An isoleucine on one of the target's helices lies against both CDR1 and CDR2 of the starting nanobody, with tyrosines and a cluster of arginines elsewhere in the site. The target is a probable conserved ATP-binding protein of an ABC transporter from Micrococcales. Every structure and binding outcome here comes from computation, not experiment.

Target sequence: MSTHEPAIEVDGLVVRRGRDTVLDGLGFSVGSGDVVGLLGPSGCGKSTLLRSLVGTQLVHGGSVRVLGEPAGSRQLRRRVSYMTQSLSIYDDLTVRQNLEYFRKILGGPAQDTQRVLEMTDLAGSAQELTENLSGGQRSRVSLAVALLGAPEVLILDEPTVGLDPVLRADLWAIFKGLAVLTTEVGYAGSGWKSS

Starting nanobody: EVQLVESGGGLVQAGGSLRLSCAASGFTFDNRIMTWYRQAPGKEREWVAAISYDGNTIYADSVKGRFTISRDNSKNTVYLQMNSLKPEDTAVYYCNVEEFFGGGFLAEYWGQGTQVTVSS

The two are predicted to dock like this:
Amino acid sequence: MSTHEPAIEVDGLVVRRGRDTVLDGLGFSVGSGDVVGLLGPSGCGKSTLLRSLVGTQLVHGGSVRVLGEPAGSRQLRRRVSYMTQSLSIYDDLTVRQNLEYFRKILGGPAQDTQRVLEMTDLAGSAQELTENLSGGQRSRVSLAVALLGAPEVLILDEPTVGLDPVLRADLWAIFKGLAVLTTEVGYAGSGWKSS
Amino acid sequence: EVQLVESGGGLVQAGGSLRLSCAASGFTFDNRIMTWYRQAPGKEREWVAAISYDGNTIYADSVKGRFTISRDNSKNTVYLQMNSLKPEDTAVYYCNVEEFFGGGFLAEYWGQGTQVTVSS
Repeated sequence: MSTHEPAIEVDGLVVRRGRDTVLDGLGFSVGSGDVVGLLGPSGCGKSTLLRSLVGTQLVHGGSVRVLGEPAGSRQLRRRVSYMTQSLSIYDDLTVRQNLEYFRKILGGPAQDTQRVLEMTDLAGSAQELTENLSGGQRSRVSLAVALLGAPEVLILDEPTVGLDPVLRADLWAIFKGLAVLTTEVGYAGSGWKSS
Repeated sequence: EVQLVESGGGLVQAGGSLRLSCAASGFTFDNRIMTWYRQAPGKEREWVAAISYDGNTIYADSVKGRFTISRDNSKNTVYLQMNSLKPEDTAVYYCNVEEFFGGGFLAEYWGQGTQVTVSS
């Protein structure tokens, strides 16, 4: 019998920087197969939250657990993936070469590159230099990199240049079985809100 | 504070060898990818070789078979052994550290660089 547990569980998270409280009792959860968006005002501690989720931030209260483990545990190394706002891909490499670079760094199986090419509809562009791609295609390459290693949790940090409209239509298939957290700026309030 | 100090550069004849070192302080190697980049005069900075905390390595096509990246975690140091050097390998070589977590990056740090000059 399987026990269902949130893939991300943030409970009463407090982070201070000097005299300022950057996160003040933040709580939310993300389950497998869920896509949760957090909206917050500009400067509301987004990077602090993301560092807390990956375990590189000293926290001053509450707890952050990912896949049942404290955030930053070594067991999470390949199970949690993070897509930055800045696209961390090499322009002088082809799409396939970028994916092979990251696959080899992760120590993943040879089939993983083809898997993510198909998931993100990039198989037809695999031999194109990344510098020749449109912004939407470059965002798809970055997503394909984030999917290498078949992570269970995916954190999207304000994906810029927007997801391609075609890719957006297929997001259910891509995110199937994942726990997805995305963060966005644009809320006029004083704190984070989940949706 | 994270600091990266490259050393081992210099002037060498074509066909010669150099070993570059990158000594790191202010962090542990866990969850980090160490990368050598180079930048020739008038050109864009390009990646050369990378090594993960698990020891997985990858090389640019232009250096495969000639360069070897390695690490010594006890000394918090990454090395680039460069053999069969060519004039086109002339560049400033930079050490880079990226916090790599599940296929994404959180932060990166750069050294000041060390000059490699290969004469014919």

Numbering is sequential along each chain, not by an antibody scheme. Replacements are always in the binder, and each trial is compared with the current lead, initially the starting nanobody.

Trial 1. Is the F100V and G104V variant predicted to be affinity-enhancing, affinity-reducing or neutral?

Result: Affinity-reducing, with no reliable model of the complex. In the lead's CDR3, F100 rests on target F102 and L106, while G104 forms a backbone hydrogen bond with target Y82. A branched valine may crowd that pairing, though the two replacements cannot be judged separately.

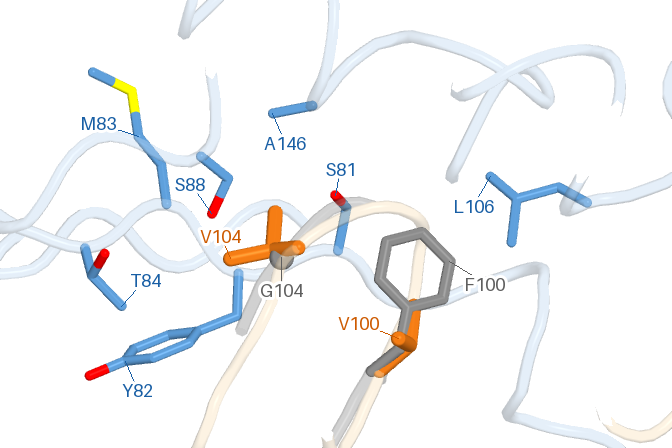
F100V and G104V near target Y82, S88 and L106, with old side chains gray, new ones orange and target residues blue. Throughout, dashed lines are the polar contacts of just the one model drawn; the text goes by what most predictions agree on, which may be fewer bonds.

Trial 2. How does the variant with I33K and E99Q fare against the current lead?

Result: It is predicted to fare worse, and its placement is uncertain. I33 in CDR1 lies against target I105, whereas E99 in CDR3 only grazes target T56. Putting a charged lysine against a hydrocarbon side chain is a plausible cause.

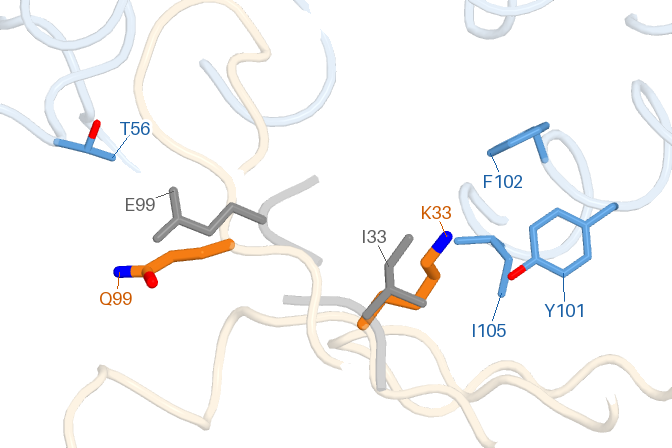
I33K and E99Q laid onto the earlier design's pose, with target T56, Y101, F102 and I105.

Trial 3. Does F105L disrupt association with the target?

Result: Yes, predicted association is disrupted, and no dependable pose emerges. The CDR3 phenylalanine sits against target S88 and F102. Leucine is still hydrophobic but lacks the flat ring, which may matter in this version of the binder.

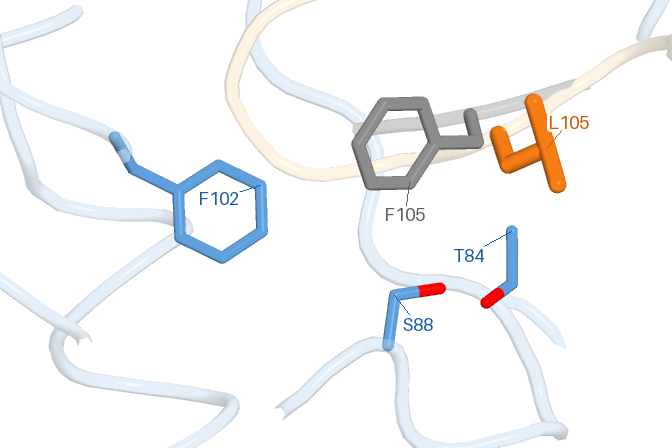
F105L with target T84, S88 and F102.

Trial 4. I58V with F105L: keep or toss?

Result: Keep; predicted binding improves, and both enter the current lead. V58 in CDR2 meets target Y101, K104 and I105, just as isoleucine does. L105 only brushes target Y82, T84 and S88, and binder D30 gains a salt bridge to target R77. Since F105L alone ranks worse, the shorter residue at 58 evidently changes its effect, perhaps by letting the binder settle differently. Its own contacts do not show how.

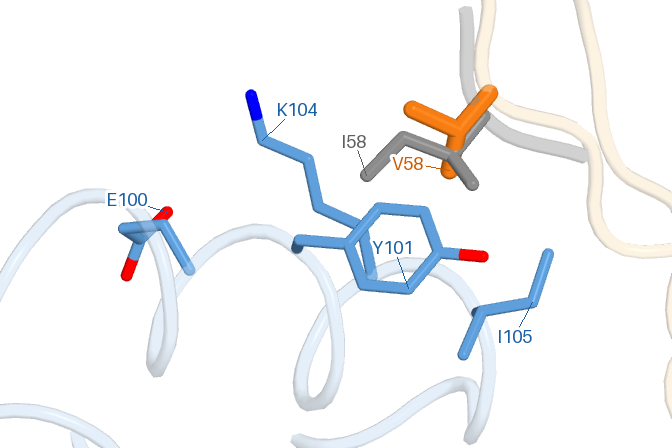
I58V with target E100, Y101, K104 and I105.

Trial 5. Is F29Y with D30G an upgrade?

Result: No, a predicted downgrade. In CDR1, tyrosine at 29 keeps the phenylalanine's contact with target T56. Glycine at 30, however, gives up the salt bridges to target R74 and R77 and makes no lasting contact. Losing an acid beside these arginines is the likelier explanation.

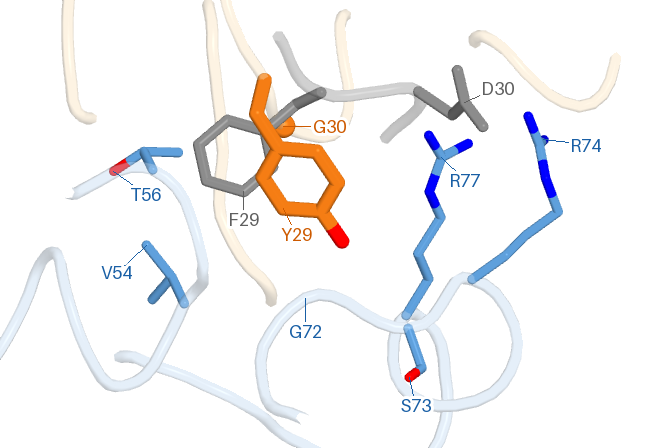
F29Y and D30G with target V54, T56, R74 and R77.

Trial 6. If D30S and F101Y were adopted, would they be worth keeping?

Result: No, predicted binding declines sharply, and the model cannot place the binder reliably. Serine lacks the charge with which D30 holds target R74 and R77. In CDR3, F101 lies on target V54 and V80 and pairs its backbone with target Y82, and tyrosine preserves its ring. The lost charge is the stronger suspect, although this pair cannot prove it.

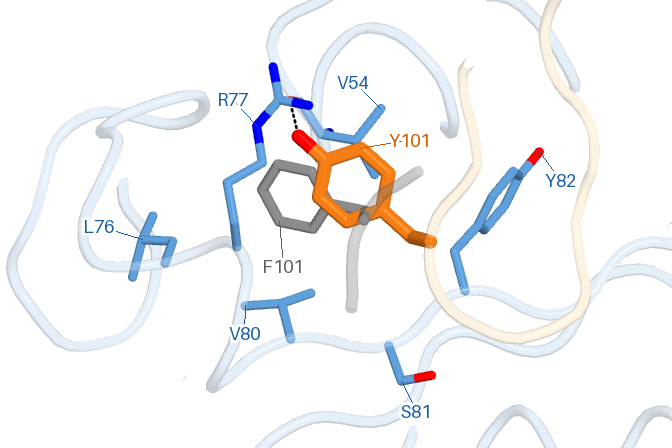
F101Y with target V54, L76, R77, V80 and Y82.

Trial 7. Would you class S52D with D54L as raising, lowering or preserving affinity?

Result: Lowering predicted affinity, with no trustworthy pose. In the lead's CDR2, S52 touches target I105 and hydrogen-bonds to its backbone, while D54 forms salt bridges with target R77 and R78. The variant puts a charge beside the isoleucine and removes one beside the arginines, and either could be costly.

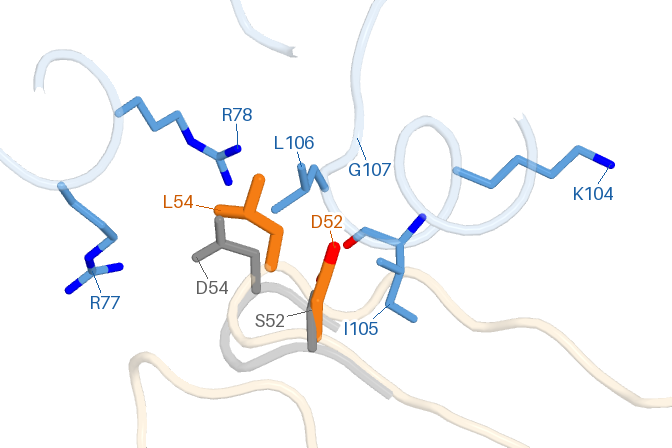
S52D and D54L laid onto the earlier design's pose, with target R77, R78, K104 and I105.

Trial 8. How does D54T with L106W compare with the current lead?

Result: It fares far worse in prediction, and the binding position is unresolved. Threonine cannot reproduce the salt bridges from D54 to target R77 and R78. In CDR3, L106 nestles against target Y82, where a much bulkier tryptophan may not fit. Their separate effects are unknown.

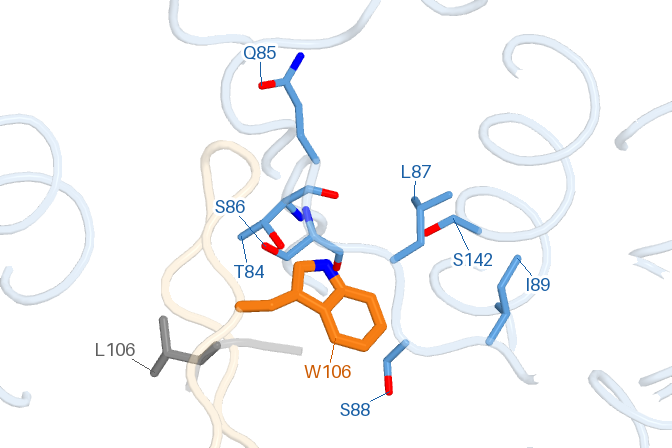
L106W laid onto the earlier design's pose, with target T84, Q85, L87 and S88.

Trial 9. Do N56Y and F100Y together disrupt association?

Result: Yes, predicted association is severely disrupted, leaving no credible pose. N56 in CDR2 lies against target I105 and hydrogen-bonds to its backbone, a short reach that tyrosine probably cannot match. F100Y meanwhile adds a polar hydroxyl to the ring that touches target F102. Either or both may be responsible.

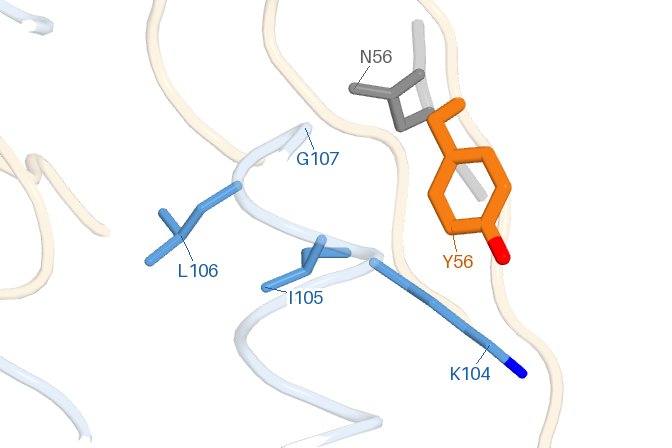
N56Y with target K104, I105, L106 and G107.

Trial 10. T57I with F101Y: keep or toss?

Result: Keep; modelled binding improves, and both are carried forward. Position 57 in CDR2 has no persistent target contact before or after. Binder Y101 retains the phenylalanine's contacts with target V54 and V80 and its backbone bond to target Y82. These contacts do not explain the gain, but tyrosine is evidently acceptable here, which points further toward D30S in trial 6.

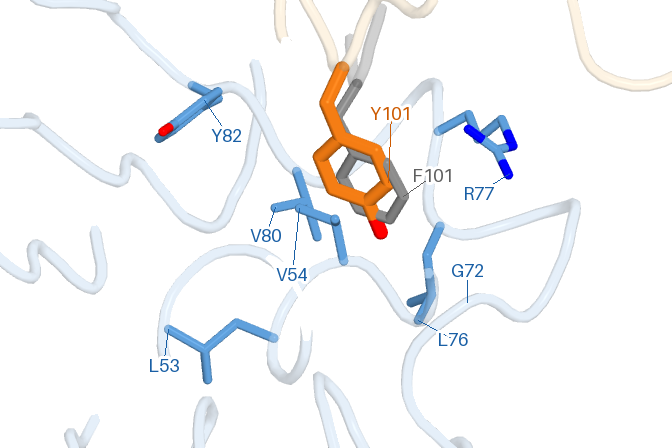
F101Y with target L53, V54, L76, V80 and Y82.

Trial 11. Is E99L an upgrade?

Result: No, the prediction is a downgrade. The CDR3 glutamate makes only glancing contact with target T56, and leucine makes no regular contact at all. So small a change hardly explains the decline, though the glutamate might help shape the loop.

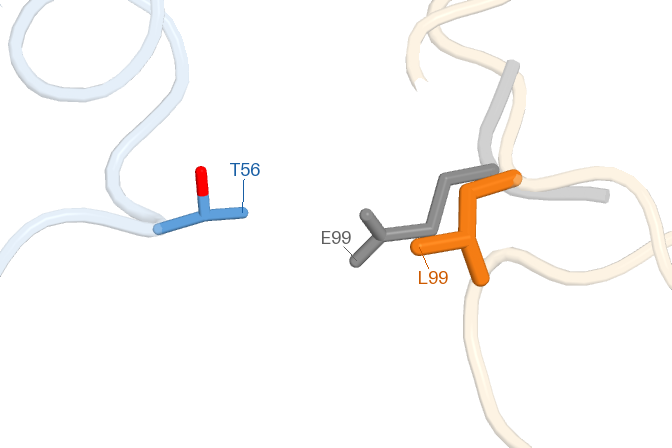
E99L with target T56.

Trial 12. Would S52R be worth keeping if adopted?

Result: No, predicted binding declines steeply, with no convincing arrangement of the complex. The small CDR2 serine fits against target I105. Arginine probably lacks room there and also brings positive charge toward target K104. Together with trial 7, this suggests that position 52 suits something small and uncharged.

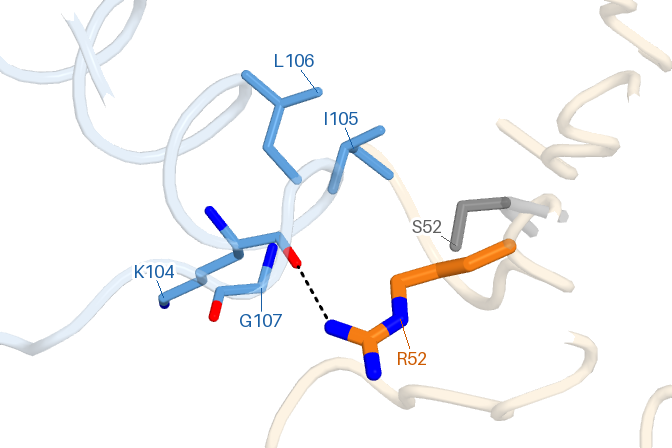
S52R with target K104, I105, L106 and G107.

Trial 13. Is the Y101M variant affinity-enhancing, affinity-reducing or neutral?

Result: Predicted to be about neutral, so tyrosine stays in the current lead. Methionine keeps the contacts with target V54 and V80 and the backbone bond to target Y82. It also lies against target S81 and Y82 and adds a backbone hydrogen bond to S81, without a net gain. This spot seems to accept a sizeable hydrophobic side chain, aromatic or not.

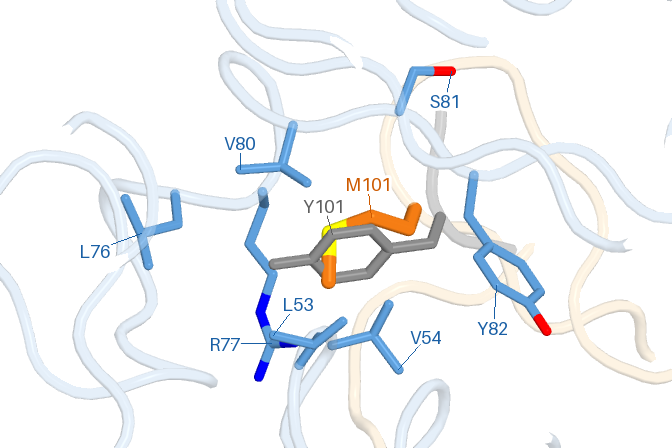
Y101M with target V54, L76, V80, S81 and Y82.

Trial 14. How does I33V with G104S fare against the current lead?

Result: It is expected to fare worse. V33 still reaches target I105. S104 touches target Y82 and hydrogen-bonds to its backbone, in place of glycine's backbone-to-backbone bond. Nearby, the backbone bonds from binder Y101 to target Y82 and from binder G103 to target S81 disappear. A side chain at 104 may push CDR3 off this strand, though the smaller valine could also contribute.

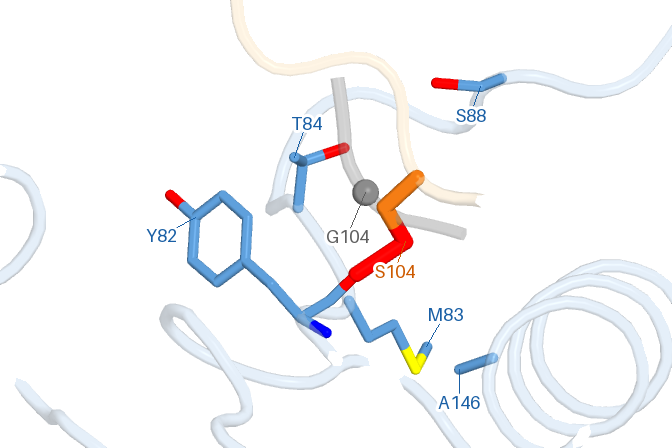
G104S with target Y82, M83, T84 and S88.

Trial 15. Does F100M disrupt association?

Result: No, predicted association is promoted, and M100 joins the current lead. Phenylalanine presses on target F102, whereas methionine only skims target S88 and F102. Closer contact therefore does not explain the gain. A flexible, unbranched chain may let CDR3 settle more easily than the rigid ring or the valine and tyrosine tried in earlier pairs.

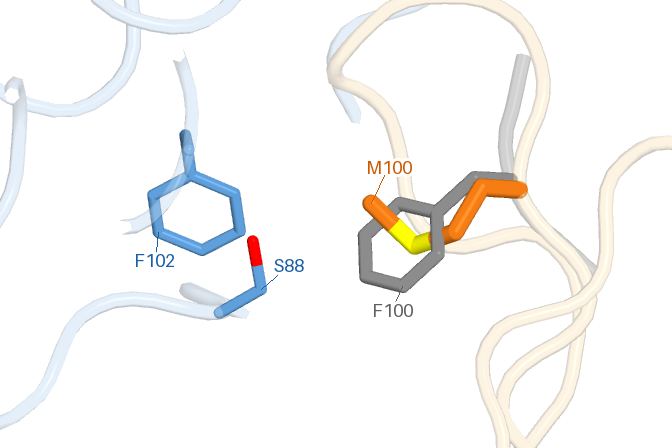
F100M with target S88 and F102.

Trial 16. R32Y with E98K: keep or toss?

Result: Keep; computed binding improves, and both are carried forward. Position 32 in CDR1 has no sustained target contact either way. In CDR3, K98 reaches target L87, which glutamate does not, presumably using the hydrocarbon part of its chain.

The surrounding interface also shifts. The backbone bond to target S81 passes from binder G103 to G104, and binder L106 gains one to target T84. Binder A50 moves from target Y101 to target I105, which binder V58 releases. Neither replacement can be credited alone.

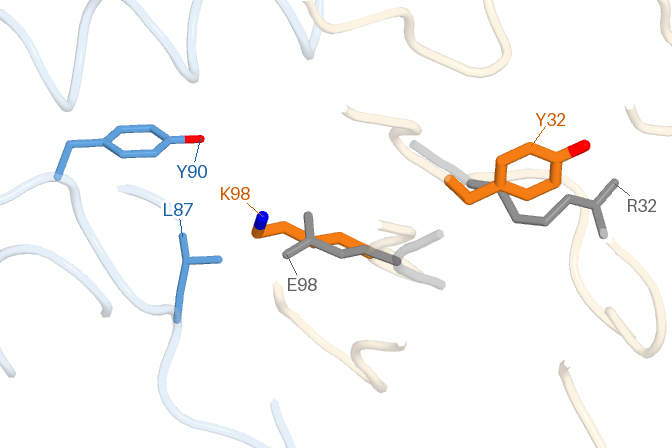
R32Y and E98K with target L87 and Y90.

Trial 17. Is I33T an upgrade?

Result: No, it is modelled as a downgrade. The smaller, polar threonine keeps only slight contact with target I105. Binder A50 and S52 also lose touch with that residue, and the S52 hydrogen bond goes. New contacts from binder N31 and Y53 to target R77 do not compensate, and binder E46 comes close to the like-charged target D92. Isoleucine at 33 appears to support the whole cluster around target I105.

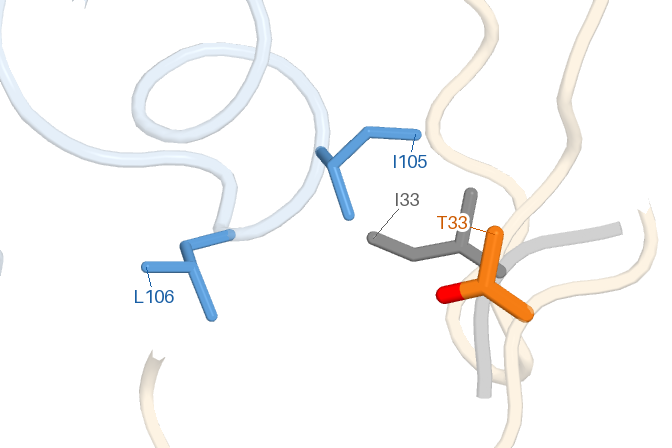
I33T with target I105 and L106.

The best design overall is the lead from trial 16, carrying R32Y, T57I, I58V, E98K, F100M, F101Y and F105L. Its predicted binding is far better than that of the start, and its interface is modelled with confidence.

Final nanobody: EVQLVESGGGLVQAGGSLRLSCAASGFTFDNYIMTWYRQAPGKEREWVAAISYDGNIVYADSVKGRFTISRDNSKNTVYLQMNSLKPEDTAVYYCNVKEMYGGGLLAEYWGQGTQVTVSS

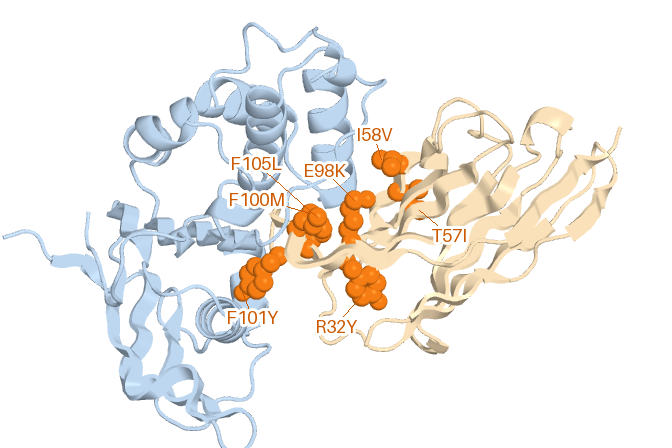
The final complex, with the target pale blue, the binder pale orange and the side chains that differ from the start as orange spheres.

The predictions favor a close fit around target I105, with hydrophobic isoleucine at binder 33, alanine at 50, and small polar S52 and N56 bonding to the target's backbone. Beside them, binder V58 meets target Y101 and K104, while framework Y37 and W47 cover target Y90. An acid at binder 30 suits target R74 and R77. Both variants lacking D54 also rank worse, although its salt bridges are absent from the final model.

In CDR3, the predictions favor backbone pairing along target S81 to Q85, with glycine at binder 104 and a large hydrophobic residue at 101 over target V54 and V80. Flexible methionine suits binder 100. In the final combination, binder K98 and L105 lie against target L87, and binder L106 against target V54 and Y82.

They disfavor charged or polar residues at binder 33, bulk or charge at 52, and leucine at 99. On the weaker evidence of paired replacements, they also argue against removing the acid at 30, enlarging 56 or 106, and adding a side chain at 104.